The target is a thioredoxin family protein from Streptomyces vinaceus.

Target sequence (residues cited without a prefix): MTNYLLFTSTTCGPCKFAKPTIHRVAIEKDVSVDDVVFQEAEGDSMFEVYEVSMVPTLMAIGEDDKEIERLVGKFTASAIGEFMEKTK

Starting antibody Fv (heavy chain H: and light chain L:, each numbered sequentially): VH: EVQLVESGGGLVKPGGSLKLSCAASGFTLSRYVNSWVRQTPEKRLEWVATITHRRDKTYYPDSVKGRFTISRDNAKNSLYLQMSSLRSEDTAMYYCARPPYFVSGKDYKDYWGQGTSVTVSS VL: EIVLTQSPALMAASPGEKVTITCSVSLSISTNSFFWYQQKSETSPKPWIYGASNLASGVPVRFSGSGSGTSYSLTISSMEAEDAATYYCQQRYSIHPTFGGGTKLEIK

Predicted structure:
Amino acid sequence: MTNYLLFTSTTCGPCKFAKPTIHRVAIEKDVSVDDVVFQEAEGDSMFEVYEVSMVPTLMAIGEDDKEIERLVGKFTASAIGEFMEKTK
Amino acid sequence: EVQLVESGGGLVKPGGSLKLSCAASGFTLSRYVNSWVRQTPEKRLEWVATITHRRDKTYYPDSVKGRFTISRDNAKNSLYLQMSSLRSEDTAMYYCARPPYFVSGKDYKDYWGQGTSVTVSS
Amino acid sequence: EIVLTQSPALMAASPGEKVTITCSVSLSISTNSFFWYQQKSETSPKPWIYGASNLASGVPVRFSGSGSGTSYSLTISSMEAEDAATYYCQQRYSIHPTFGGGTKLEIK
């Protein structure tokens, strides 16, 4: 139902920790691997379409590609956990 | 059922103007990115306008920038393409589309209308 | 502008033949931003393959897509008469999407 989209860049220091931390927290929150789809945004189109100006940004996407909510900036495991509980 | 139905095409002289309409049903237009795409008589597909869902930002290729305007009327659930300073190279079938930008393992829903024909000729 | 170059522009295949259509992209893009459309006479383009390799709803399993970076392909494992159509590749990596020139596939 809910999918997660992670916006990153190759020059973003905090971004290198974001994906591993998200993956670990997803497991801890008993989020099924089949229900969690991580797609890393690439190219200008997704940044422009979703109006993302800062990385890392984690976005929860519902039905019909509709944005539910976004988490912007450097993430803690606690912040990611709260975000997933709120959006799953 | 999702449908996109274009109208407003026709024959127009060079330098003229035309406004195309796209009526959407089965979804709320303003919640999605919407585009116009045209197909020339040579069967070439060309994107001509996009309007985004968050702040209605608009994008155009250089070939139509300044001459075409995409817009949306939320009350009528309709998308528009206002065309001005038309040229013979604008002759094409014009399609209204709802292209997805997120391609997760869920349903992929890329919708196109049937098109409306525009002919620009002396 | 991201240029997509399709090859061949025109081809014919007999029933049962394997068909391969290629699309090269002028710079490396994400597979999630690469698409194929099928178009038959008098109709609008239909979504056919999305994210380079995923079949759209209703597309026969004899179709497949592959590729990455600058090189992509569409394959029909065994040509059927109903597969005669024009196929277009598209990128949505840029906010300025572009299409390939098309490959017209005819049945022999």

All structures and effects described here are computed predictions, plausible but not checked by experiment.

## Round 1: Three loops

What do H:R54V, H:S104Y and L:I95T do to the starting baseline? Predicted binding is much weaker. In CDR-H2, H:R54 forms salt bridges with E51 and E67, which valine cannot make. H:S104 originally touches V37, and L:I95 rests on S45 and E48. The variant cannot be placed reliably, so its contacts are unknown and the cause is uncertain.

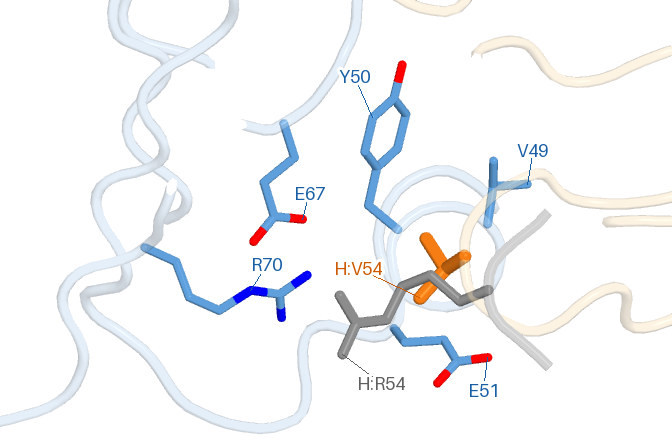
H:R54V near target V49, Y50, E51, E67 and R70, with the old side chain gray, the new one orange and target residues blue. In every panel, a dashed line is a polar contact in that particular model; the description keeps to bonds found in a majority of the models.

## Round 2: Two tyrosines and an arginine

How do H:Y32D, L:R92K and L:Y93I fare? The modelled interface deteriorates sharply, leaving no dependable binding position. H:Y32 normally hydrogen-bonds to D64, where an aspartate might be repelled. In CDR-L3, both original residues bond to S45 through their backbones, and L:Y93 also covers E42 and G43.

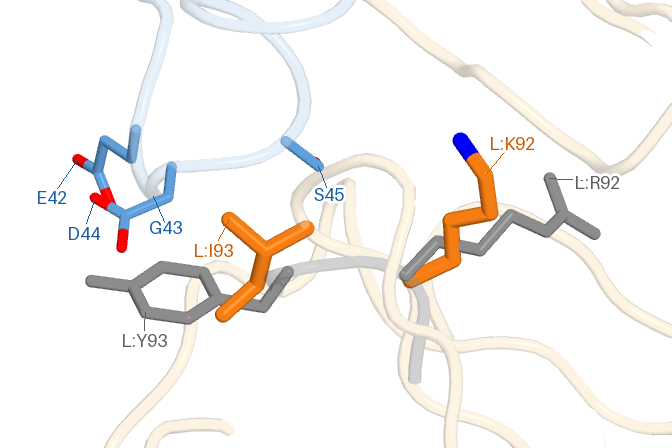
L:Y93I and L:R92K, overlaid on the earlier design's pose, beside target E42, G43, D44 and S45.

## Round 3: Smaller side chains

What follows from H:F102L and L:S30A? Predicted binding is about the same, and the baseline stays. In CDR-H3, leucine trades the ring's contacts with N3, L5 and D65 for Y50 and I61, while alanine lets go of E42. New contacts with K66 elsewhere may help offset the losses.

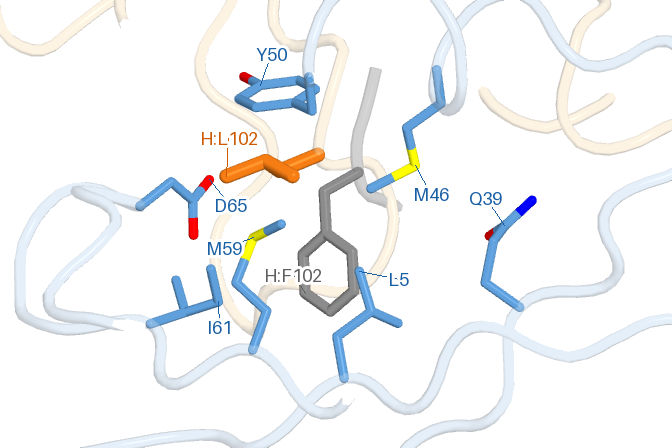
H:F102L among target L5, M46, Y50, I61 and D65.

## Round 4: Heavy positions 32 and 101

What about H:Y32F with H:Y101R? The pair underperforms in silico. Without its hydroxyl, H:F32 loses the D64 hydrogen bond and lies against D65. H:R101 gains a salt bridge with D65 but leaves the helix residues S45 and V49. The new charge pair apparently does not repay these losses.

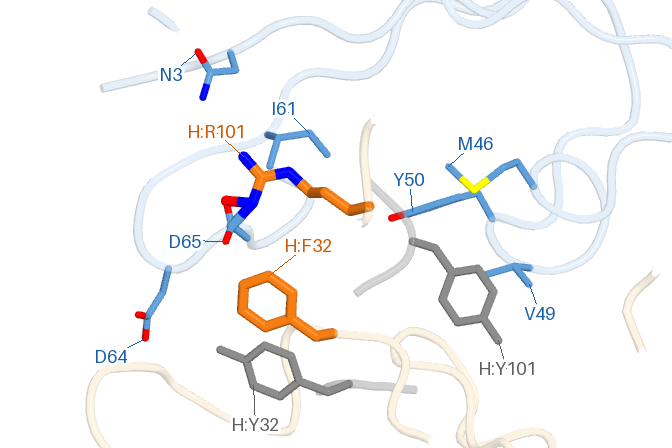
H:Y101R and H:Y32F near target V49, Y50, D64 and D65.

## Round 5: A hydroxyl and a charge

How does the design respond to H:F102Y and L:S30R? It is predicted to bind more tightly and becomes the baseline. H:Y102 keeps N3, L5 and D65, extends to M46, Y50 and I61, and hydrogen-bonds to D34. In CDR-L1, L:R30 replaces a touch on E42 with a salt bridge to D44. Fuller packing and charge matching could both contribute.

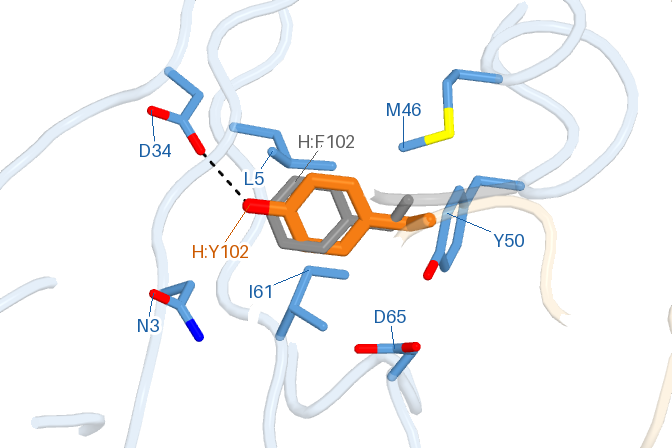
H:F102Y surrounded by target N3, L5, D34, M46, Y50, I61 and D65.

## Round 6: Along the helix

Do H:Y59S, L:Y93F and L:I95L change anything? Predicted binding holds roughly level, so none is kept. Serine loses the hydrogen bond from H:Y59 to E48. L:F93 preserves the backbone bonds to S45 and lies across Q39 and E42 to D44, perhaps compensating. Leucine covers S45 and E48 just as isoleucine does.

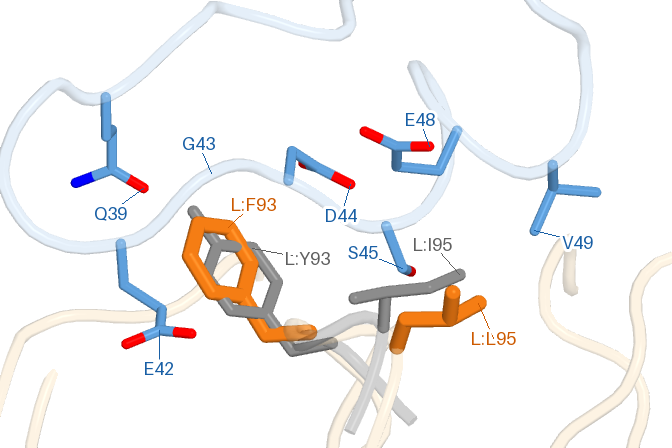
L:Y93F and L:I95L beside target Q39, E42, G43, D44, S45 and E48.

## Round 7: Both CDR-H3 loop partners, 101 and 102

What comes of H:Y101H, H:Y102G and L:I95R? The variant is predicted to bind far more weakly, and it shifts on the target. H:H101 leaves S45 and V49 to hydrogen-bond with D65, and L:R95 gains a salt bridge with E48. Glycine, however, gives up nearly all of H:Y102's packing, a loss that the new polar contacts probably cannot cover.

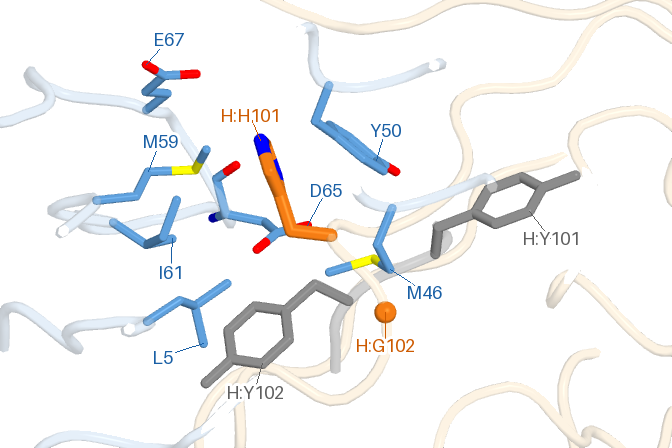
H:Y102G and H:Y101H near target L5, M46, Y50, I61 and D65.

## Round 8: Heavy-chain charges

Where do H:R31D, H:K106R and H:D107N lead? The modelled interface improves, and all three enter the baseline. In CDR-H1, H:R31 grazes the like-charged K66, whereas aspartate forms a salt bridge with it. That is the likeliest explanation, though untested alone. H:R106, like the lysine before it, makes no lasting contact, and H:N107 only brushes D65.

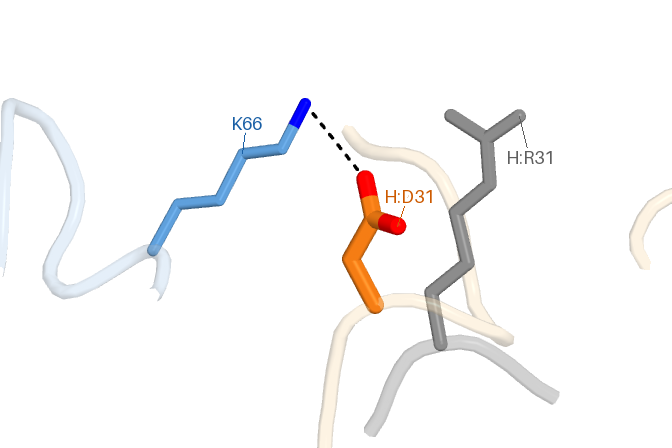
H:R31D beside target K66.

## Round 9: Removing hydroxyls

What is the effect of H:T52I and H:Y101F? Predicted binding hardly moves, and the baseline stands. Isoleucine loses threonine's hydrogen bond to E51 and its packing on V49, while salt bridges from H:R54 to E51 and H:K57 to E48 appear. H:F101 loses Y50 but keeps S45 and V49, suggesting that the ring matters more than its hydroxyl.

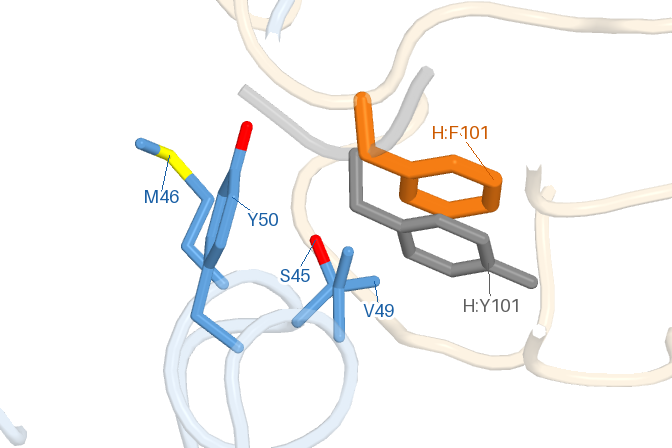
H:Y101F against target S45, M46, V49 and Y50.

## Round 10: Heavy 109 and light 95

How do H:K109I and L:I95T compare? Predicted binding is weaker. Isoleucine still touches D64 but cannot keep lysine's salt bridge, and H:R98 loses its own bridge to D64 too. L:T95 retains E48 and adds S45, so the lost charge pairing is the more likely cause.

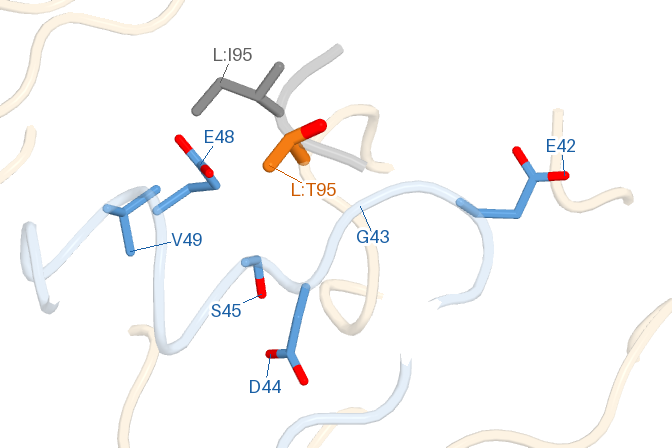
L:I95T near target D44, S45, E48 and V49.

## Round 11: The periphery

What happens with H:N34M, H:D56G and H:S104N? This combination outperforms the baseline in silico and replaces it. The contacts do not explain why. H:34 makes no stable target contact with either side chain, H:56 only skims E51, and H:104 still grazes N3 while leaving V37. Removing a negative charge near E51 might help.

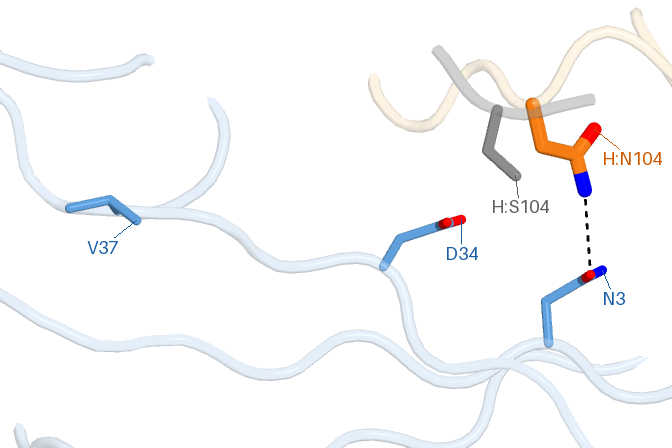
H:S104N near target N3, D34 and V37.

## Round 12: Rearranging aromatics

What do H:R54Y, H:Y101D and H:Y111F bring? The design is predicted to bind more weakly. H:Y54 lies against E51 and R70 but forfeits the E67 salt bridge. H:D101 hydrogen-bonds to Y50, yet abandons S45 and V49 and sits near the like-charged D65. Either could be costly, while H:F111 loses only a faint contact with D64.

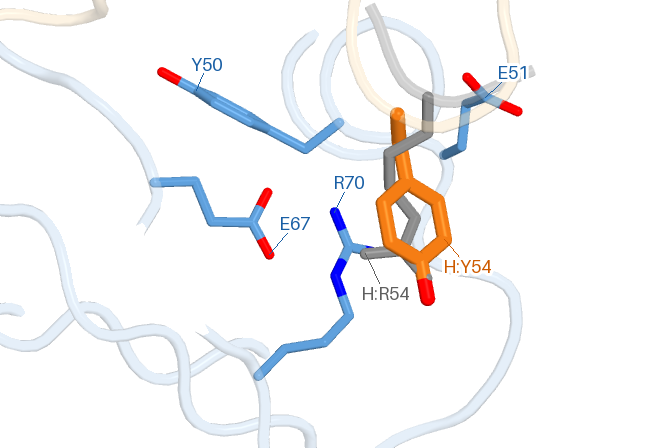
H:R54Y among target Y50, E51, E67 and R70.

## Round 13: Two isoleucines and an arginine

How do H:T52I, H:K109R and L:R92I perform? The modelled interface deteriorates. H:I52 again loses the E51 hydrogen bond, and L:I92 keeps the backbone bond to S45. Despite its positive charge, H:R109 fails to hold lysine's bridge to D64, and H:Y32 loses its hydrogen bonds there. Since H:T52I appears tolerated in round 9, the loosened hold on D64 is a plausible cause.

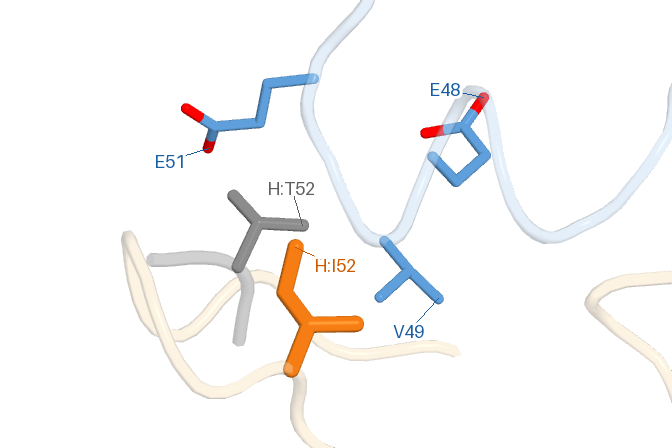
H:T52I near target E48, V49 and E51.

## Round 14: Heavy positions 54 and 102

What results from H:R54K and H:Y102L? The pair underperforms badly in silico. Lysine keeps the backbone bond to E51 and stays near the positive R70, but loses the E67 salt bridge. Leucine keeps L5 and I61 while losing N3 and M46. Preserving charge at one site and hydrophobicity at the other seems insufficient, although the two effects cannot be separated.

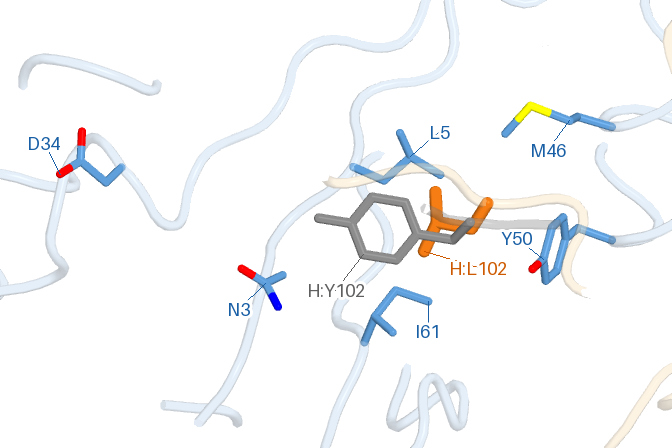
H:Y102L among target N3, L5, D34, M46, Y50 and I61.

## Round 15: Polar replacements

What becomes of the design with H:R54Q, H:Y59H and L:I95N? It is predicted to bind much more weakly, with no trustworthy placement. Glutamine cannot form H:R54's salt bridge to E67. The other substitutions alter residues that meet E48, H:Y59 by a hydrogen bond and L:I95 by packing, so any of the three may contribute.

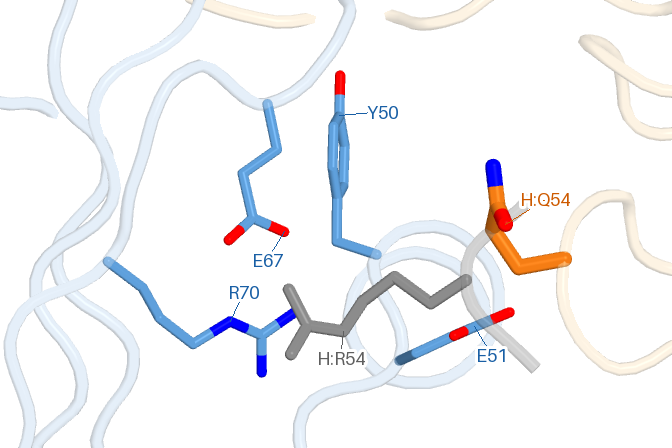
H:R54Q near target Y50, E51, E67 and R70.

## What the predictions favor

The best design is the round 11 baseline, carrying H:R31D, H:N34M, H:D56G, H:F102Y, H:S104N, H:K106R, H:D107N and L:S30R. Its interface is modelled with confidence, and it is predicted to bind far more tightly than the start.

Its sequence is: VH: EVQLVESGGGLVKPGGSLKLSCAASGFTLSDYVMSWVRQTPEKRLEWVATITHRRGKTYYPDSVKGRFTISRDNAKNSLYLQMSSLRSEDTAMYYCARPPYYVNGRNYKDYWGQGTSVTVSS VL: EIVLTQSPALMAASPGEKVTITCSVSLSIRTNSFFWYQQKSETSPKPWIYGASNLASGVPVRFSGSGSGTSYSLTISSMEAEDAATYYCQQRYSIHPTFGGGTKLEIK

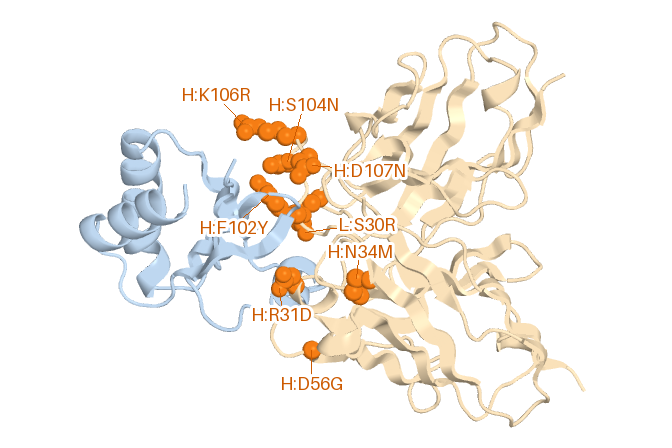
The final complex, with the target pale blue, the binder pale orange and side chains that differ from the start as orange spheres.

Because substitutions always come in groups, lessons about single positions are inferences. The predictions favor an aromatic core: tyrosine at H:102 against N3, L5, M46 and I61, and tyrosine or phenylalanine at H:101 against the helix at S45 and V49.

Around that core, they favor matched charges: aspartate at H:31 for K66, arginine at H:54 for E67, arginine at L:30 for D44, and H:K109 and H:R98 for D64, supported by the hydroxyl of H:Y32. The CDR-L3 backbone holds S45, with an aromatic at L:93 and isoleucine or leucine at L:95.

They disfavor shrinking H:Y102, placing charged residues or histidine at H:101, and replacing H:R54 or H:K109, even with another positive residue. New salt bridges do not appear to compensate for lost core packing.